Side-chain swaps in an antibody Fv against a mycobacterial AraC/XylS-type domain

The starting design was an antibody Fv modelled against an HTH AraC/XylS-type domain-containing protein from Mycobacterium. All structures here were computed, and every binding outcome is a prediction drawn from a modelled interface, with nothing measured.

Target: MRDGNVFTDVIAANPGANHSVKSLAAQASLSTRQLTRLFQAELGTTPARYVEMVCIDAARAALDAGRSVADTARLAGFGSPGTLRRVFIAHLGVSPKTYRDRFRTAAR

Starting design: VH: QVQLVQSGAEVKKPGASVKVSCKASGYSLSKLMIHWVRQAPGQRLEWMGWIGIFGDATKYSQKFQGRVTITRDTSASTAYMELSSLRSEDTAVYYCAGLSYYSYYYGYRSYWGQGTLVTVSS VL: DIQMTQSPSTLSASVGDRVTITCRASQSIRYYLAWYQQKPGKAPKLLIYDIIMLQSGVPSRFSGSGSGTEFTLTISSLQPDDFATYYCQQIYSEYWTFGQGTKVEIK

Folding the sequences together gives this model.
Amino acid sequence: MRDGNVFTDVIAANPGANHSVKSLAAQASLSTRQLTRLFQAELGTTPARYVEMVCIDAARAALDAGRSVADTARLAGFGSPGTLRRVFIAHLGVSPKTYRDRFRTAAR
Amino acid sequence: QVQLVQSGAEVKKPGASVKVSCKASGYSLSKLMIHWVRQAPGQRLEWMGWIGIFGDATKYSQKFQGRVTITRDTSASTAYMELSSLRSEDTAVYYCAGLSYYSYYYGYRSYWGQGTLVTVSS
Amino acid sequence: DIQMTQSPSTLSASVGDRVTITCRASQSIRYYLAWYQQKPGKAPKLLIYDIIMLQSGVPSRFSGSGSGTEFTLTISSLQPDDFATYYCQQIYSEYWTFGQGTKVEIK
Repeated sequence: MRDGNVFTDVIAANPGANHSVKSLAAQASLSTRQLTRLFQAELGTTPARYVEMVCIDAARAALDAGRSVADTARLAGFGSPGTLRRVFIAHLGVSPKTYRDRFRTAAR
Repeated sequence: QVQLVQSGAEVKKPGASVKVSCKASGYSLSKLMIHWVRQAPGQRLEWMGWIGIFGDATKYSQKFQGRVTITRDTSASTAYMELSSLRSEDTAVYYCAGLSYYSYYYGYRSYWGQGTLVTVSS
Repeated sequence: DIQMTQSPSTLSASVGDRVTITCRASQSIRYYLAWYQQKPGKAPKLLIYDIIMLQSGVPSRFSGSGSGTEFTLTISSLQPDDFATYYCQQIYSEYWTFGQGTKVEIK
């Protein structure tokens, strides 16, 4: 059985892959309930939030590199610009476009 | 620590507008996503809209679209909600609430103002 | 808009009772579910986010469960401080919505 930090490495190595809670639990030979308890105990969060946060970090990196919102959504595994926007607002309180353009504002 | 302090109660006539202020202290307003929620006497919480962190991106409930404007003044550390064309049905307590995402892997913190009673009567 | 429907609307209970409140979303909201507590004359207080995660300072007698469209708030042993109205909320869509509330009253 792997600890929570090993799962972060797997997810971070391939953020575009489909990392469902069920898939991660199967890889660890745990039930989904056991996986969730492990993440709560070891990481202080849930597997579902953690997977999205790793994907959001990948999206932030793509936006910082100058990628379009559409390309970013694809590259970070969100499927559409609308999904990326929804997730950004829910977790960061800012749209992907506003996030990307913050350096243009700061440069002034 | 983090506090949201709202402007005082208001009495308005039908057809007027009201602008409620929400002053943040103990945390930068620019790092809070502000949303407004109202509650008529004995009724449920009703979400009105939000204004995002940085920029002025907003989203309004379809019920209030066209009558509500949410803004902020970062230099005054104050957010605002303006509701126009008031009706008696708009009598409610209006709350500002802030979401802080300062450790987003672990969720968010929620902060609420004390509420502002707006009474609309002829 | 995503509709959030709570049941029951009102619940009478005694100190020490196990209390269960349910919330149903009109479509999947994945894990974007929060629970709030509100006492008369006070602003709401966030108890739980992401279905199951307790906010700092919230007593461990509060717990959440569910997935997708059906969610439950449980108070394992009701205390005098827990008589309040409870609301579920979704922030899955950009148009946030609350449930209609569940009032927990002293029996």

H: and L: mark the heavy and light chains, each numbered sequentially rather than by an antibody scheme; target residues have no prefix. The Fv sat across the helical face bearing R49, E52 and M53 and the stretch from R85 to G93. CDR-L1 bridged E52 and H91, CDR-L2 met Q40, T46 and R49, and CDR-L3 reached R85 and R86. CDR-H2 lay against I89 and G93, while the tyrosines of CDR-H3 spread from G44 to L92. Each variant was built on the best design so far, its parent.

1. In H:G55Q + L:D50P, the glycine had grazed T98 and the aspartate had formed a salt bridge with R49. Compared with the parent, the variant showed a large loss of predicted affinity. It could not be placed reliably on the target. Proline cannot pair with arginine and constrains the backbone, a plausible cause, though the glycine swap may have contributed.

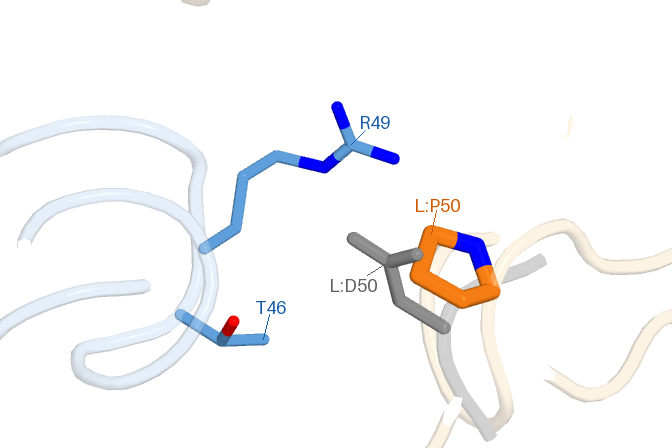
L:D50P near T46 and R49, laid onto the parent's pose, with the old side chain gray, the new one orange and target residues blue. Only one of the repeated predictions is pictured each time, with dashes for its possible hydrogen bonds; some don't hold up in repeat predictions, and the text doesn't count them.

2. H:Y104R + H:Y105Q replaced tyrosines that both lay against M53 and hydrogen-bonded to D57, with H:Y104 also reaching R60 and L92. Per the model, binding moved sharply downward. No convincing pose emerged. Flexible polar chains probably covered this partly hydrophobic patch poorly once both rings were gone.

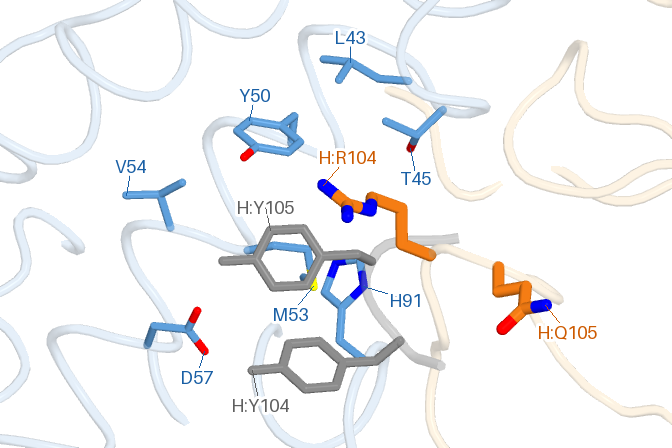
H:Y104R + H:Y105Q laid onto the parent's pose, near Y50, M53, D57 and H91.

3. L:R30H + L:Y32M changed an arginine paired with E52 and a tyrosine that hydrogen-bonded to E52 and H91 while resting on A90. The predicted outcome was a heavy loss. The model left the placement uncertain. Histidine is short and mostly neutral, and methionine has no hydroxyl, so both swaps likely left E52 short of partners.

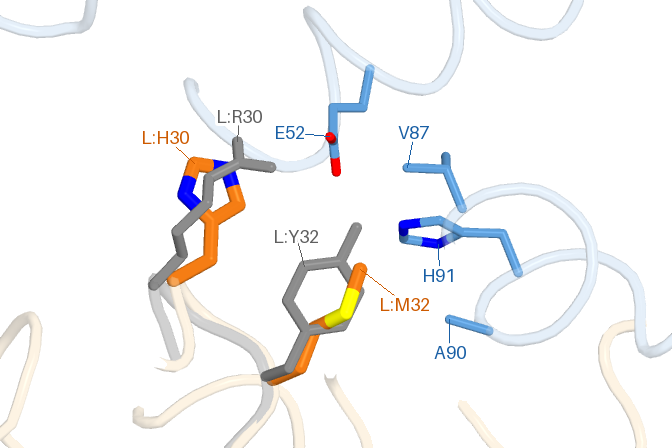
L:R30H + L:Y32M laid onto the parent's pose, near E52, A90 and H91.

4. H:W50D + H:Y104W altered the tryptophan lying on I89 and the tyrosine spanning M53, D57, R60 and L92. Computed binding trailed the parent's. Neither new residue held a lasting contact, and H:Y101 slipped off L92 and G93, although H:F54 found F103. Aspartate is a poor neighbour for isoleucine and the indole may have fitted badly, but the effects cannot be separated.

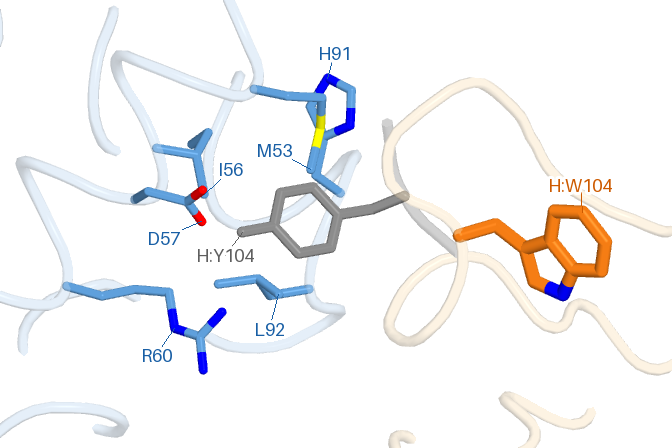
H:Y104W beside M53, D57, R60 and L92.

5. H:Y105L + L:Y31Q removed the tyrosine against Y50, M53 and D57, and another that lay across A48, R49, E52 and H91, hydrogen-bonding to E52 and H91. Predicted affinity fell far below the parent's. There was no trustworthy pose to inspect. Glutamine can hydrogen-bond but lacks a broad ring face, which may have mattered alongside the heavy-chain change.

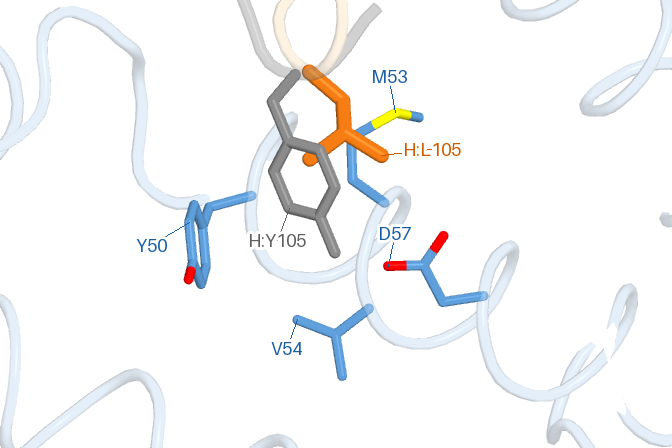
H:Y105L laid onto the parent's pose, near Y50, M53, V54 and D57.

6. H:W50I + H:Y105I put isoleucine in place of the aromatics on I89 and on Y50, M53 and D57. Modelled binding moved downward. The isoleucines only brushed G93 and T45, respectively, and H:I53 lost its backbone hydrogen bond to G93. New packing around H91 and L92 apparently did not compensate. Both variants lacking H:W50 had now lost ground, suggesting that its bulk was useful.

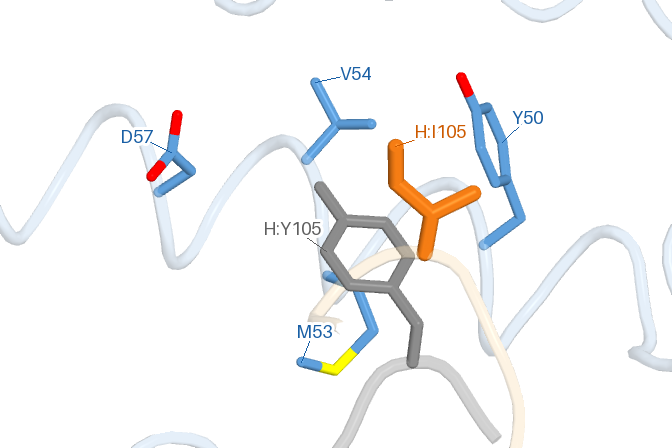
H:Y105I beside Y50, M53, V54 and D57.

7. H:Y104K + H:Y106F changed the tyrosine bonded to D57 and R60 and the one resting on G44. The predicted result was a wash. The lysine just reached M53, the phenylalanine skimmed G44 and R49, and H:Y101 left A90. The contacts do not explain this tolerance, but H:Y104 was evidently less essential than it looked.

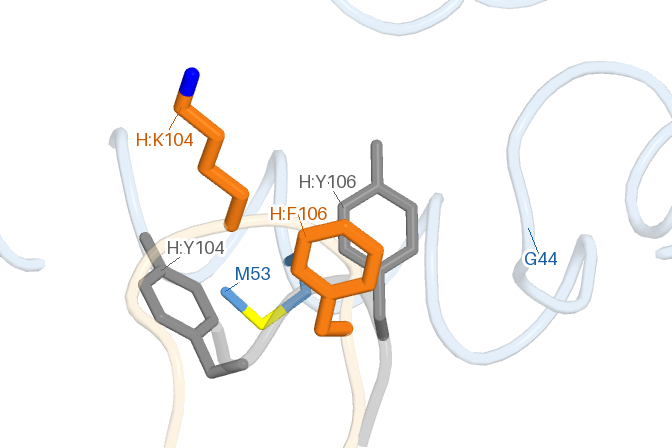
H:Y104K + H:Y106F near G44 and M53, with the parent laid onto the new pose.

8. L:Y32N + L:S93A replaced the tyrosine engaging E52, A90 and H91 and a serine at the fringe of R86. Computed binding lagged far behind the parent's. The model found no dependable placement. The serine had offered little, so the likelier cause was asparagine being too short to do the tyrosine's job.

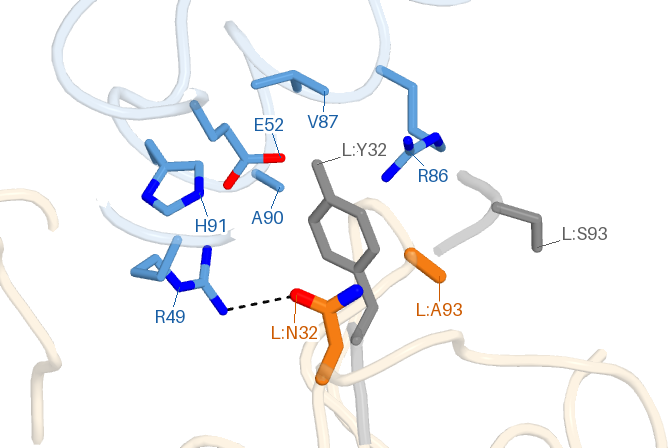
L:Y32N + L:S93A near E52, R86, A90 and H91.

9. L:I52Y + L:E94W enlarged an isoleucine against Q40 and T46 and a glutamate that touched I89 and paired with R85. The variant showed a steep drop in predicted affinity. Its pose was unresolved. Losing the salt bridge or crowding either site could account for this.

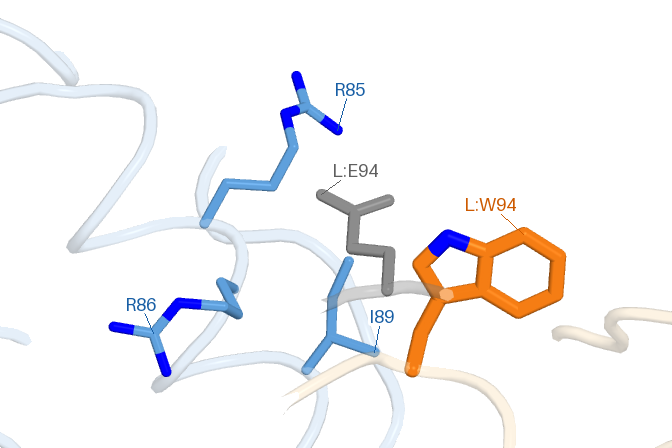
L:E94W near R85, R86 and I89.

10. H:S100Y + H:Y105N changed a serine with no persistent target contact and the tyrosine on Y50, M53 and D57. Per the model, binding moved upward, and this variant became the parent. Neither new residue held the target steadily. Elsewhere, H:F54 settled on R102 and L:Y92 gained a backbone hydrogen bond to R86, while H:K59 drew away from R85 and some packing on G93 was lost. An indirect effect through the shape of CDR-H3 seems likely, though neither swap can be credited alone.

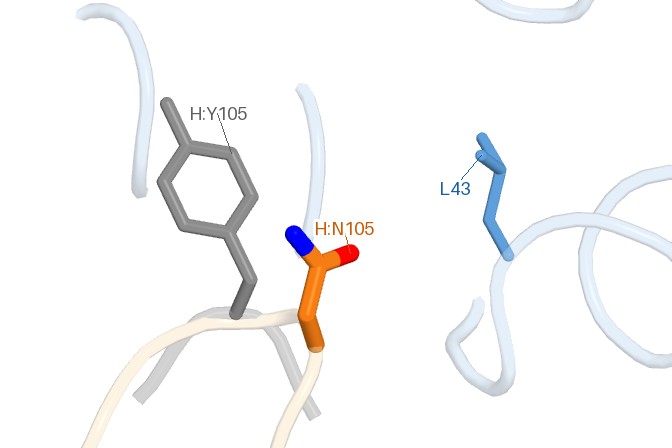
H:Y105N near L43, with the parent laid onto the new pose.

11. L:Y31I + L:S93L replaced the tyrosine spanning A48, R49, E52 and H91 and the serine grazing R86. The predicted outcome against the new parent was a large loss. No reliable pose was obtained. Isoleucine offers neither a flat face nor a hydroxyl, which probably hurt at this polar site, although the leucine may also have interfered.

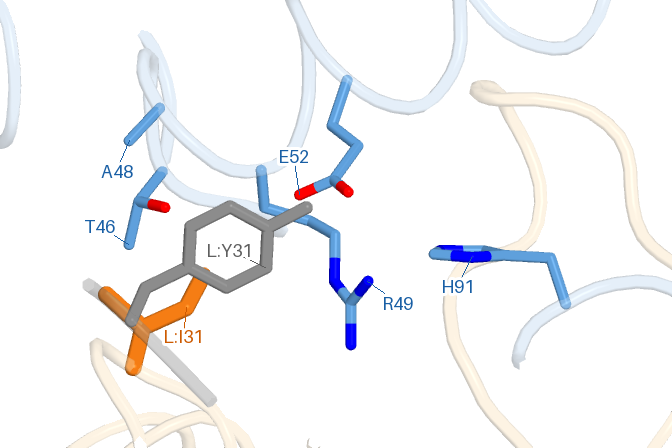
L:Y31I near A48, R49, E52 and H91.

12. H:L29I + H:A57D changed residues that had no regular contact with the target. Computed binding surpassed the parent's, and both swaps were carried forward. H:I29 stayed out of the interface, but H:D57 hydrogen-bonded to S95 and T98. H:Y101 also regained G93, and H:Y106 gained a hydrogen bond to the target's D57. A carboxylate suits the hydroxyls of serine and threonine, making H:A57D the likelier contributor, though it was not tested alone.

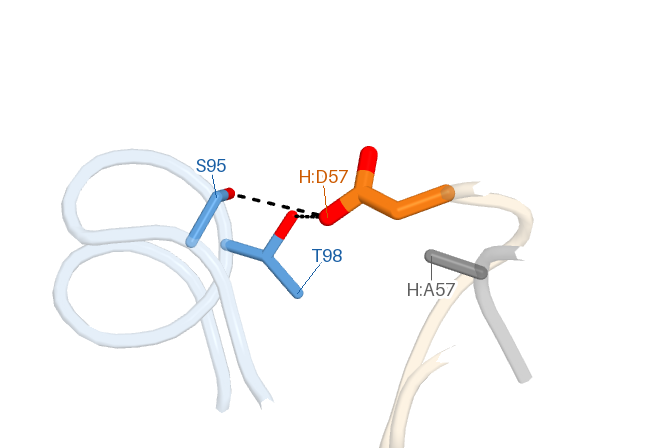
H:A57D beside S95 and T98.

13. L:Y31H + L:E94W swapped the tyrosine bonded to E52 and H91 and the glutamate paired with R85. Predicted affinity was far lower than the parent's. The model could not settle on a pose. Histidine keeps a ring but lacks tyrosine's reach, and L:E94W again removed a salt bridge, so either could have been responsible.

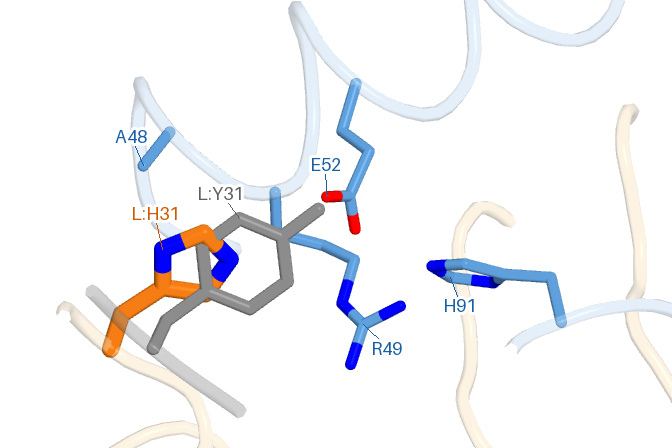
L:Y31H near A48, R49, E52 and H91.

14. H:G52Q + H:K59E changed a glycine just touching G93 and a lysine close to the like-charged R85. Modelled binding moved neither up nor down, and the parent was kept. The glutamine lay on V94 and hydrogen-bonded to T98 and the S95 backbone, while the glutamate formed a salt bridge with R85. However, H:D57 lost its bond to T98 and L:E94 left I89. The new side chains may have competed for partners that were already served.

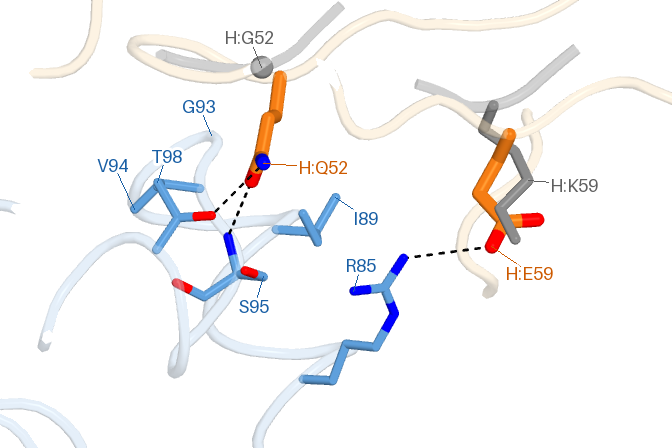
H:G52Q + H:K59E among R85, I89, V94, S95 and T98.

15. H:D57E + L:Y31G lengthened the aspartate bonded to S95 and T98 and removed the ring lying across R49, E52 and H91. The predicted result was a severe loss. The glutamate kept the aspartate's bonds, but the glycine offered only a backbone hydrogen bond to R49. The Fv shifted, with L:Y32 moving onto R49 and E52 and H:Y101 leaving L92 and G93. The missing tyrosine was the more probable cause.

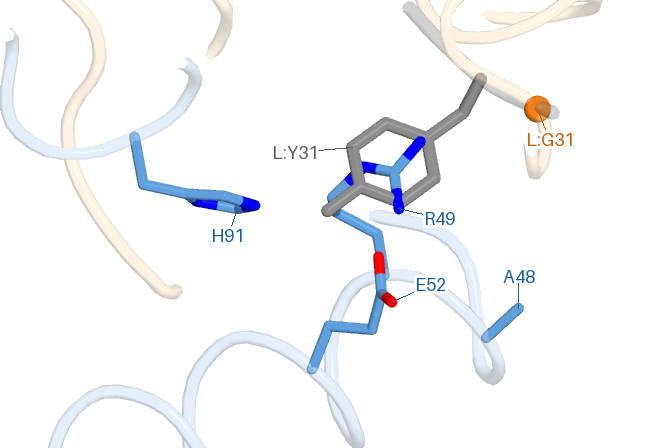
L:Y31G near A48, R49, E52 and H91.

16. H:G55T + L:Y31F altered the glycine at the edge of T98 and took only the hydroxyl from the tyrosine bonded to E52 and H91. Computed binding fell well short of the parent's, by a wide margin. The threonine rested on T98 and the phenylalanine kept the tyrosine's packing, but the bonds from the hydroxyl were gone. That suggests the ring alone was insufficient, although a branched residue replacing glycine could also have strained CDR-H2.

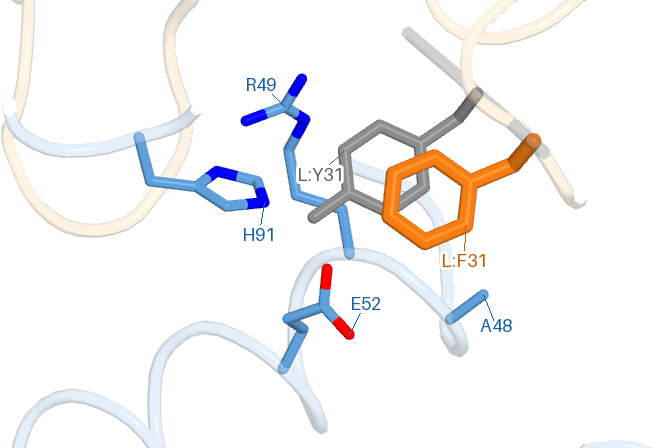
L:Y31F against A48, R49, E52 and H91.

17. H:I53F + L:Y32L changed the isoleucine whose backbone bonded to G93 and the tyrosine that bonded to E52 and lay on A90 and H91. The variant showed a large loss of predicted affinity. The phenylalanine kept the backbone bond and added packing on V94, whereas the leucine made only glancing contacts. The pose shifted and H:Y101 came off L92 and G93. As with methionine and asparagine at L:32, losing the phenol was the likely problem.

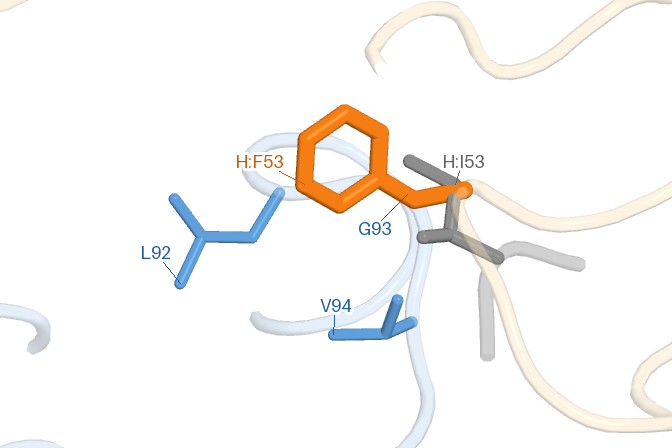
H:I53F beside L92, G93 and V94.

The best design was variant 12, carrying H:L29I + H:A57D + H:S100Y + H:Y105N. It had a confidently modelled interface and was predicted to bind far better than the start. In it, H:Y106 occupied the patch of M53, D57, R60 and L92 first held by H:Y104, consistent with a rearranged CDR-H3.

Final design: VH: QVQLVQSGAEVKKPGASVKVSCKASGYSISKLMIHWVRQAPGQRLEWMGWIGIFGDDTKYSQKFQGRVTITRDTSASTAYMELSSLRSEDTAVYYCAGLYYYSYNYGYRSYWGQGTLVTVSS VL: DIQMTQSPSTLSASVGDRVTITCRASQSIRYYLAWYQQKPGKAPKLLIYDIIMLQSGVPSRFSGSGSGTEFTLTISSLQPDDFATYYCQQIYSEYWTFGQGTKVEIK

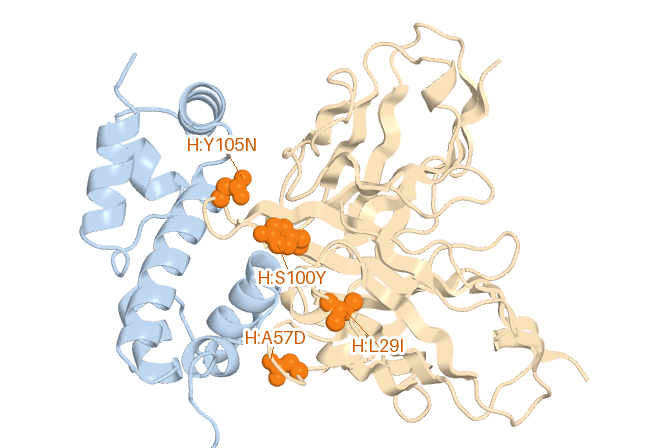
The final complex, with the target pale blue, the binder pale orange and side chains that differ from the start as orange spheres.

The predictions favor tyrosines at L:31 and L:32, with rings against the surface around H91 and hydroxyls directed toward E52. Every variant that replaced either fared far worse, though always alongside a second swap. They also favor keeping the surrounding charge pairs: L:R30 with E52, L:D50 with R49 and L:E94 with R85.

On the heavy chain, the favored arrangement has a large aromatic at H:50 over I89, a backbone bond from H:53 to G93, and a carboxylate at H:57 for S95 and T98. CDR-H3 appears more adaptable, with H:Y101 along H91 to G93 and another tyrosine covering M53 and bonding to D57 and R60. The modelled results argue against stripping the CDR-L1 hydroxyls, trading salt bridges for bulk or proline, and possibly enlarging H:G55. Extra partners for R85 and T98 brought no predicted gain once those residues were already engaged.